The target is a probable deoxyuridine 5'-triphosphate nucleotidohydrolase, a type of enzyme that converts dUTP to dUMP.

Target sequence: MTLLSSNELRKLIQATPHLLENAVDIETQIQPNGLELTLKEIKTIEGVGAVDFDNSERKVPDAKPLEFEDDDWIHLPKGIYKVIFNEIVNIPMNLAAIAKPRSSLIRCGATLETAVWDAGYRGRSESMLVVYNSAGFRLKKNARIMQLLFYTLNSEVEEGYSGVYQNENTK

Starting binder, a 78-residue minibinder: GESLNRLLDVLFEAAEDDQVHRGFLQVWLAELQNDPGADPDERQQVRGALARVERNMRKIAALIEEAEAERARQAAQQ

Computed backbone of the complex, before any changes:
């Protein structure tokens, strides 16, 4: 198990399939130990959910997109949000990734959830954004907010990720 | 090796971030549970977020255990 360097990541970005698609500025987004992901969309949950015993009246609320202002900024009150990144990730069968927030978010009283992204996953991923700061938090479209760190698996997986999120948000 | 130590450093940082994240969500949930006027949807959202963070913490902990076991094996072979 070893963490990939920027040189190894550059090779994978140039490969087919590309490790990362739809980057805003790939040279800026390549960091010594990982790749940065950029903000595309922010959503909140709207409406009332309902849960009953037999699911006959169950209702799952949808996420509602939030609009950026004319200057591409948005002010987020304290709350829980879903973010969608610009980038599509194609994880090879011999790698997995750790997703973690950039330290700037934590210093502002906000964070994105950490995650492990499986070998063979393809998608434009989503993450949970939490704003703890009672004064809120300002984000700009295309802000660099998530860091992906890739590590080698001890053995290549025979079957890659095949879950419900495969190819999510790629249309 | 040095690359394995760098991976462990990243995993420990992720675990620390998750501990802080869980702590804030736990305080927030307690505040909502003690507030008779709290929005039930907000309470459910915070509860869901806490469950997600705790699941991610278990995944990170499992990776730390795997990486530490690999480091111990490498040290024993020297």

The site runs from the target's N-terminal loop (Met1 to Leu4) across strands bearing nonpolar residues such as Ile98, Val130 and Leu149, interspersed with polar Lys100, Glu113 and Thr114. Two binder helices lie against it.

All structures and binding effects described here come from computation, and none has been measured. Each trial alters the best design so far, called the incumbent, and is compared with it. Changes always refer to the binder.

## Trial 1

What follows from p.Glu13Gly and p.Glu31Gln in helix 1, with p.Val53Thr in helix 2?

Prediction: Computed affinity is about the same, so the starting design remains the incumbent. Position 13 loses its salt bridge to target Lys100, position 31 still grazes target Lys78, and position 53 gives up a marginal contact with target Met128. The salt bridge may be dispensable, though a new hydrogen bond from the binder's His21 backbone to target Tyr132 could compensate.

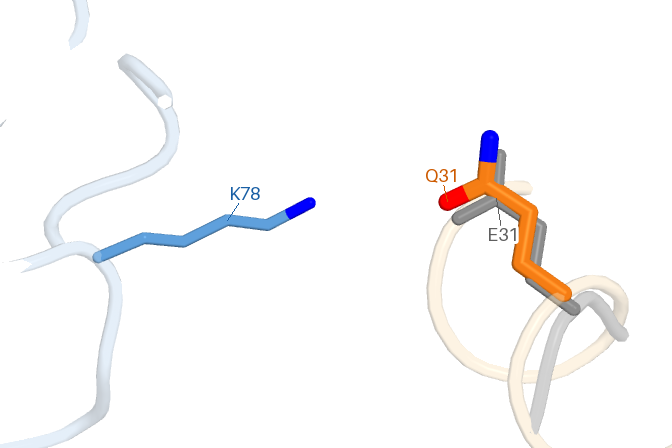
The p.Glu31Gln change beside target Lys78, with the old side chain gray, the new one orange and the target blue. Dashes in these pictures mark polar contacts in a single prediction; the text goes by what most predictions agree on, which may be fewer bonds.

## Trial 2

How does p.Ser3Gly, near the start of helix 1, affect binding?

Prediction: The variant is a better predicted binder and becomes the incumbent. Serine rests against target Thr2, whereas glycine forms a backbone-to-backbone hydrogen bond with target Leu3, and binder Leu4 now meets target Met1. Removing the side chain probably lets the two backbones approach more closely.

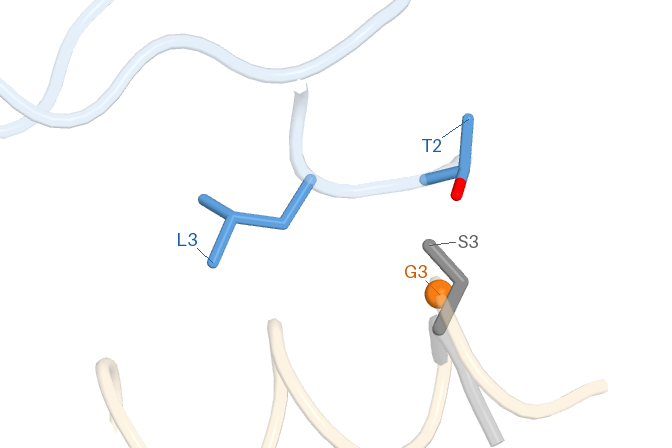
The p.Ser3Gly change with target Thr2 and Leu3.

## Trial 3

What does p.Asp17Met do in the middle of helix 1?

Prediction: Modelled affinity holds roughly steady, and the incumbent stays. Methionine gives up aspartate's salt bridge to target Lys100, instead packing against Lys100 and Pro101 while retaining target Ile106. Nonpolar contact seems to offset the lost charge pair.

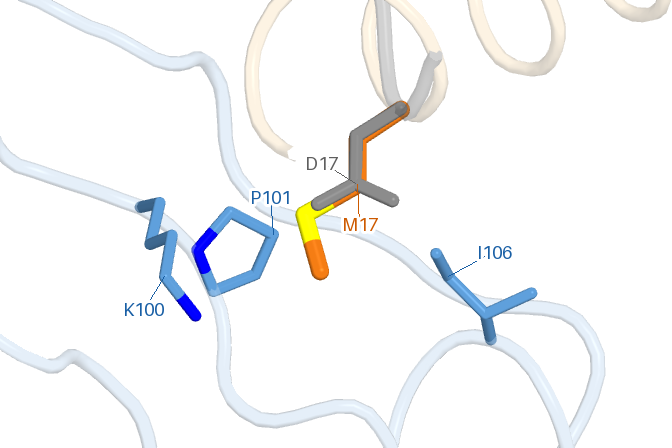
The p.Asp17Met change with target Lys100, Pro101 and Ile106.

## Trial 4

How do p.Glu13Arg and p.Phe24His in helix 1 fare with p.Ala67Tyr in helix 2?

Prediction: The calculation disfavors them, and they are dropped. Arg13 loses the bridge to target Lys100, His24 still meets target Tyr132, and Tyr67 lies against target Met1 and Tyr151. Binder Gly3 and Arg6 lose hydrogen bonds, so the bulky tyrosine may disturb the fit around the target's N-terminus, though its effect is not isolated.

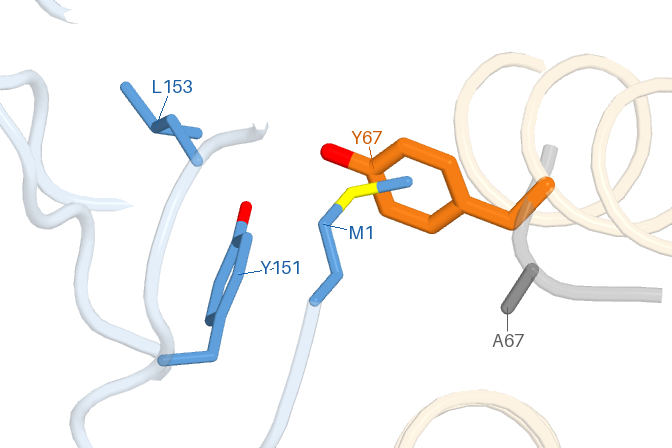
The p.Ala67Tyr change with target Met1, Tyr151 and Leu153.

## Trial 5

What happens with p.Val46Phe and p.Glu66Lys, both in helix 2?

Prediction: Computed affinity falls, and neither is kept. Phe46 makes fuller contact with target Ile80, and Lys66, like glutamate, touches target Met1. However, binder Trp28 loses target Ile80 and binder Leu25 loses target Tyr132, suggesting that the new ring displaces existing packing.

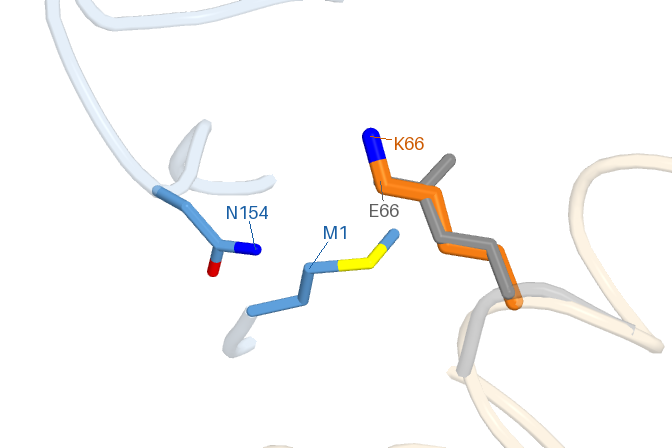
The p.Glu66Lys change with target Met1 and Asn154.

## Trial 6

What comes of pairing p.Leu25Phe in helix 1 with p.Asn56Asp in helix 2?

Prediction: This design is predicted to bind more weakly and is set aside. Position 25 shifts from target Tyr132 to Met128 and Val130. Asp56 loses the hydrogen bond to the backbone of target Thr114, perhaps because aspartate lacks asparagine's donor group. Binder Asp18 also parts from that threonine.

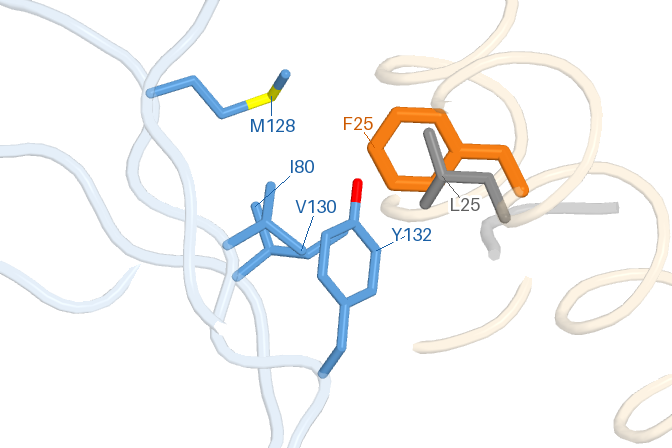
The p.Leu25Phe change with target Ile80, Met128, Val130 and Tyr132.

## Trial 7

How does binding respond to p.Glu13Trp and p.His21Gln in helix 1?

Prediction: Expected affinity is essentially unchanged, so the incumbent stands. Trp13 replaces the salt bridge with packing against target Lys100. Gln21 keeps target Thr111 but loses histidine's hydrogen bonds to target Tyr132. The contacts do not show why these losses are tolerated.

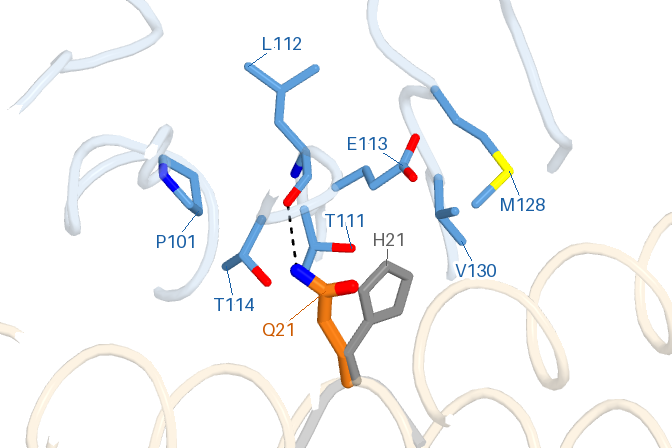
The p.His21Gln change among target residues including Thr111, Glu113 and Val130.

## Trial 8

What is the effect of p.Phe24Met in helix 1 with p.Ala49Ser in helix 2?

Prediction: Modelled affinity rises, and both changes enter the incumbent. Met24 preserves the contact with target Tyr132. Position 49 trades packing against target Met128 for a hydrogen bond to target Glu113, and binder Arg52 shifts its packing the same way. A hydroxyl suits that carboxylate, although either change could account for the gain.

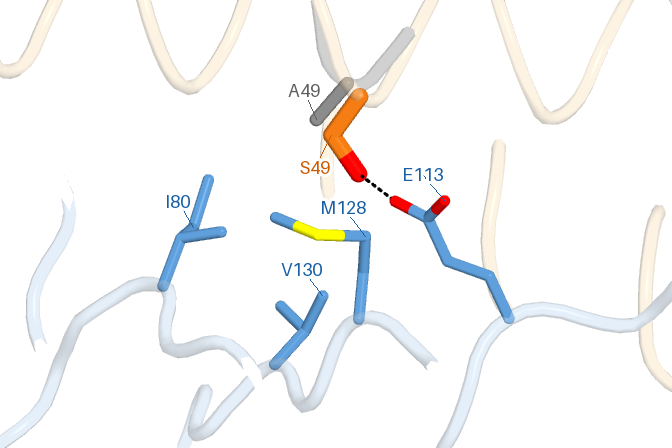
The p.Ala49Ser change with target Ile80, Glu113, Met128 and Val130.

## Trial 9

Where do p.Ala14Val and p.Asp17Met in helix 1, plus p.Leu63Ile in helix 2, leave the design?

Prediction: It is predicted to bind more tightly, and all three carry forward. Val14 settles against target Lys100 and Thr114, where alanine only brushes the lysine. Met17 again swaps a salt bridge for packing, and Ile63 reaches target Val116 as well as Tyr151. Since p.Asp17Met alone is neutral in trial 3, the gain plausibly involves the branched side chains filling space at 14 or 63.

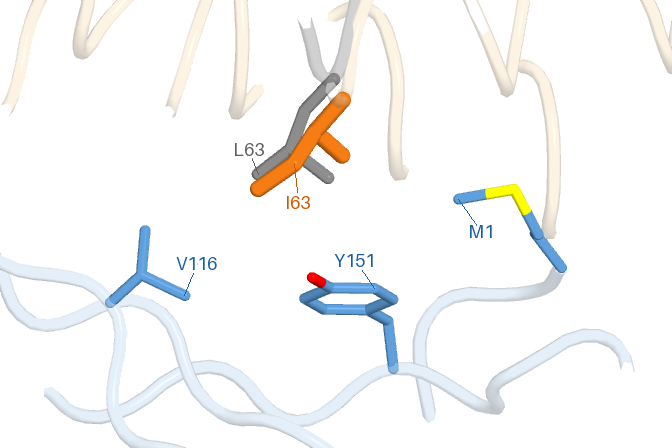
The p.Leu63Ile change with target Met1, Val116 and Tyr151.

## Trial 10

What does p.Glu13Arg in helix 1 do on its own?

Prediction: The calculation shows no clear preference, so glutamate stays. Arginine loses both the salt bridge and the packing with target Lys100, while binder Asp18 regains packing against target Thr114. The charge pair apparently contributes little, which points toward the other changes as the problem in trial 4.

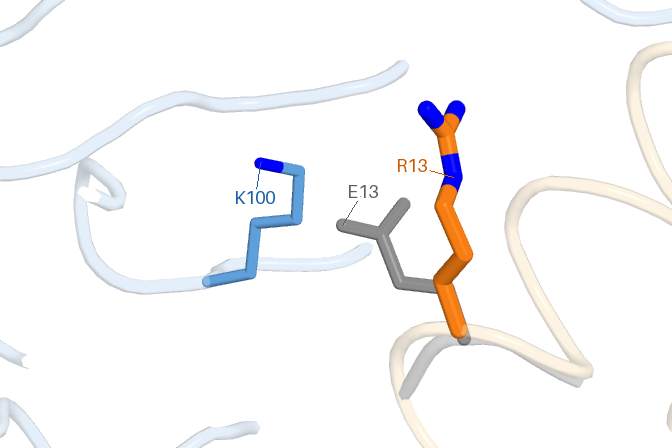
The p.Glu13Arg change with target Lys100.

## Trial 11

How do p.Gly3Ser, p.Asp18Ile and p.Leu25Val act together along helix 1?

Prediction: Computed affinity decreases sharply, and the set is discarded. The variant cannot be placed reliably, so its contacts are unknown. In the incumbent, Gly3 and Asp18 hydrogen-bond to target Leu3 and Thr114, while Leu25 skims target Tyr132. Reversing trial 2 and removing a polar partner for the threonine may both contribute.

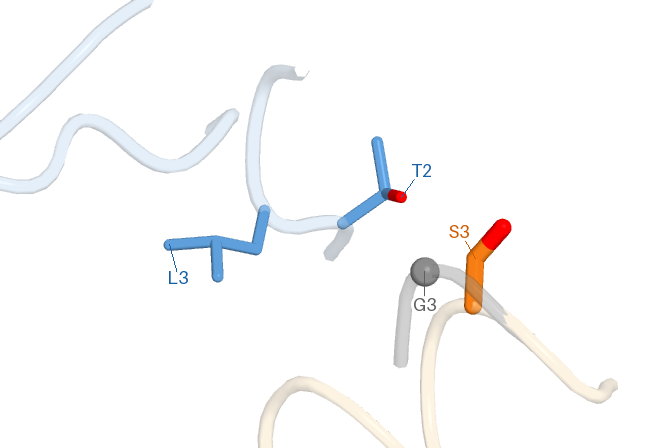
The p.Gly3Ser change, overlaid on the incumbent's pose, with target Thr2 and Leu3.

## Trial 12

What results from p.Leu7Ala in helix 1 and p.Ile60Thr in helix 2?

Prediction: The result is a far poorer predicted binder, which is not kept. No dependable bound arrangement emerges. The incumbent's Leu7 nestles among target Met1, Leu3 and Tyr151, whereas its Ile60 hardly reaches target Val116, so shortening the leucine is the likelier cause.

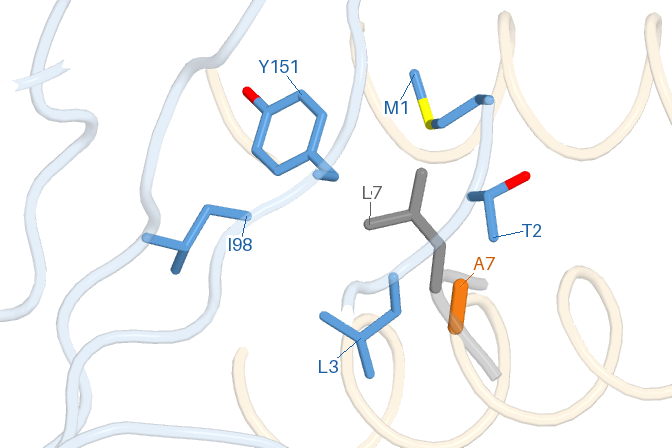
The p.Leu7Ala change with target Met1, Leu3, Ile98 and Tyr151.

## Trial 13

What about p.Leu7Ser with p.Asp18Ala, both in helix 1?

Prediction: The pair is strongly disfavored by the calculation and is dropped. Ser7 hydrogen-bonds to the backbone of target Leu3 but loses target Met1 and Tyr151, and binder Gly3 loses its backbone bond. Ala18 cannot keep the hydrogen bond to target Thr114. With trials 11 and 12, this suggests that Leu7 and Asp18 matter, though neither is tested alone.

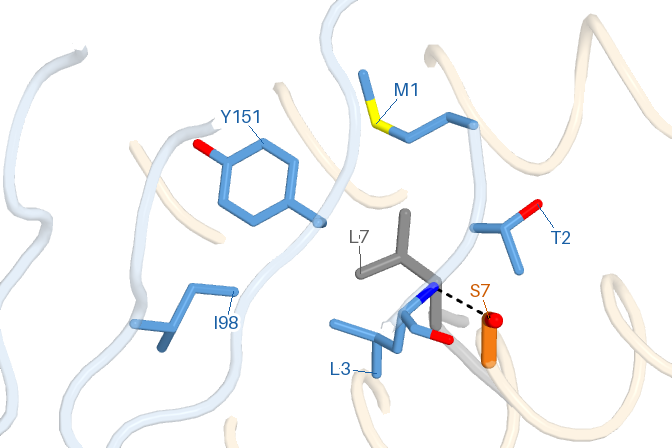
The p.Leu7Ser change with target Met1, Leu3, Ile98 and Tyr151.

## Trial 14

How does the design take p.Glu13Met in helix 1 and p.Glu70Pro in helix 2?

Prediction: Expected affinity falls steeply, leaving the incumbent in place. The variant's placement is too uncertain to assign contacts. Position 13 tolerates losing its bridge to target Lys100 in other trials, so suspicion rests on proline, which can distort a helix and removes the glutamate bonded to the backbone of target Met1.

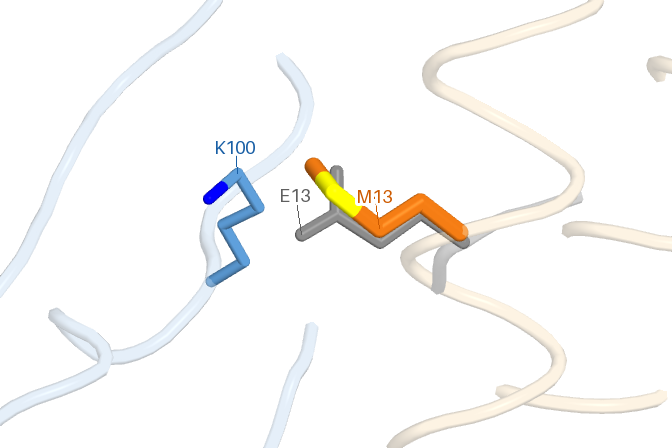
The p.Glu13Met change, overlaid on the incumbent's pose, with target Lys100.

## Trial 15

What does p.Gly3Tyr do at the start of helix 1?

Prediction: Modelled affinity decreases, and glycine is retained. Tyrosine keeps the backbone bond to target Leu3 and adds contact with target Thr2, but binder Arg6 loses its hydrogen bonds to target Leu3 and Asn33. As with serine, a side chain here seems to hinder the local hydrogen bonding.

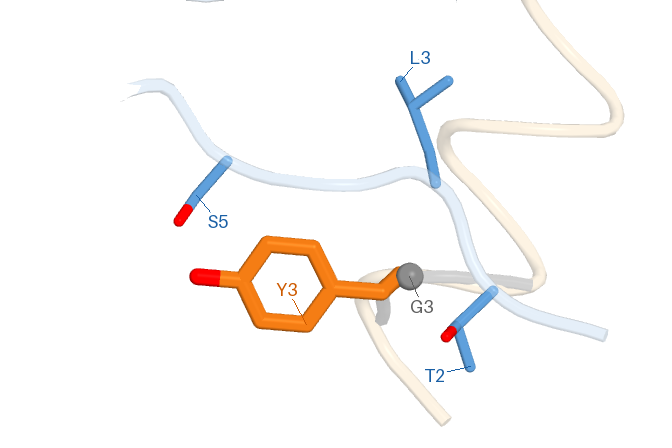
The p.Gly3Tyr change with target Thr2, Leu3 and Ser5.

## Trial 16

What follows from p.Glu13Pro and p.Leu25Phe in helix 1, with p.Glu70Val in helix 2?

Prediction: The variant is predicted to bind much more weakly and is set aside. Pro13 leaves target Lys100, Phe25 meets target Val130, and Val70 loses the hydrogen bond to target Met1. Binder Met17 and His21 also lose contacts, consistent with proline distorting helix 1, although all three changes may contribute.

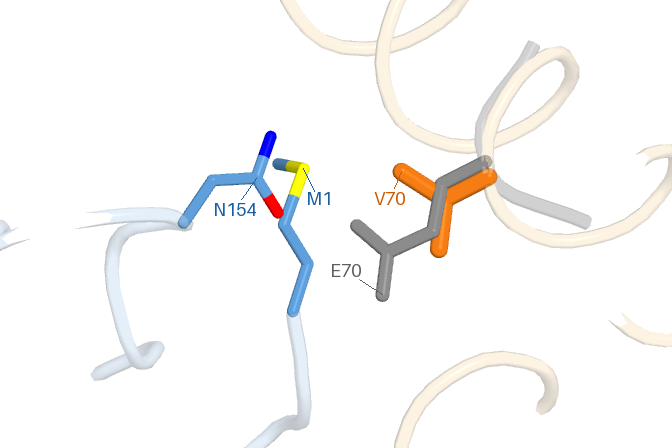
The p.Glu70Val change with target Met1 and Asn154.

## Trial 17

How does the charge reversal p.Arg55Glu in helix 2 fare?

Prediction: Computed affinity stays about level, and the change is not adopted. Arginine only brushes target Val51 and glutamate makes no lasting contact, so this position appears peripheral.

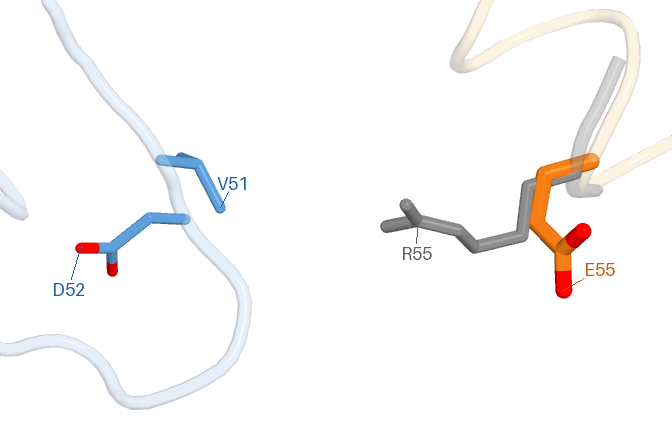
The p.Arg55Glu change with target Val51 and Asp52.

## The overall best design

The design from trial 9 is a far better predicted binder than the start, with a confidently modelled interface. It carries p.Ser3Gly, p.Ala14Val, p.Asp17Met, p.Phe24Met, p.Ala49Ser and p.Leu63Ile.

Final sequence: GEGLNRLLDVLFEVAEMDQVHRGMLQVWLAELQNDPGADPDERQQVRGSLARVERNMRKIAAIIEEAEAERARQAAQQ

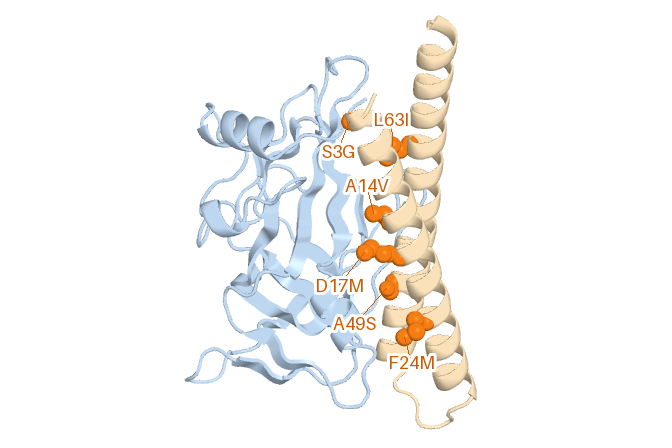
The final complex, with the target pale blue, the binder pale orange and side chains that differ from the start as orange spheres.

## What this target wants

At the target's N-terminal loop, the predictions favor glycine at binder position 3, the only gain traced to a single change. They also appear to favor a sizeable nonpolar residue, leucine, at 7, with hydrogen bonds from binder Arg6 and Glu70.

Across the strands, the favored design packs Val14 and Met17 around target Lys100, Met24 and Trp28 against target Tyr132, and Ile63 against target Val116 and Tyr151. It pairs polar Asp18 and Asn56 with target Thr114, and Ser49 and Arg52 with target Glu113. These preferences rest on combined changes or modelled contacts, so they are less certain.

Binder positions 13 and 55 tolerate charge reversal. The calculation disfavors designs that shrink Leu7, make position 18 nonpolar or put proline in either helix. It also disfavors those with large aromatic residues at 3, 25, 46 or 67, where new packing comes with the loss of established contacts.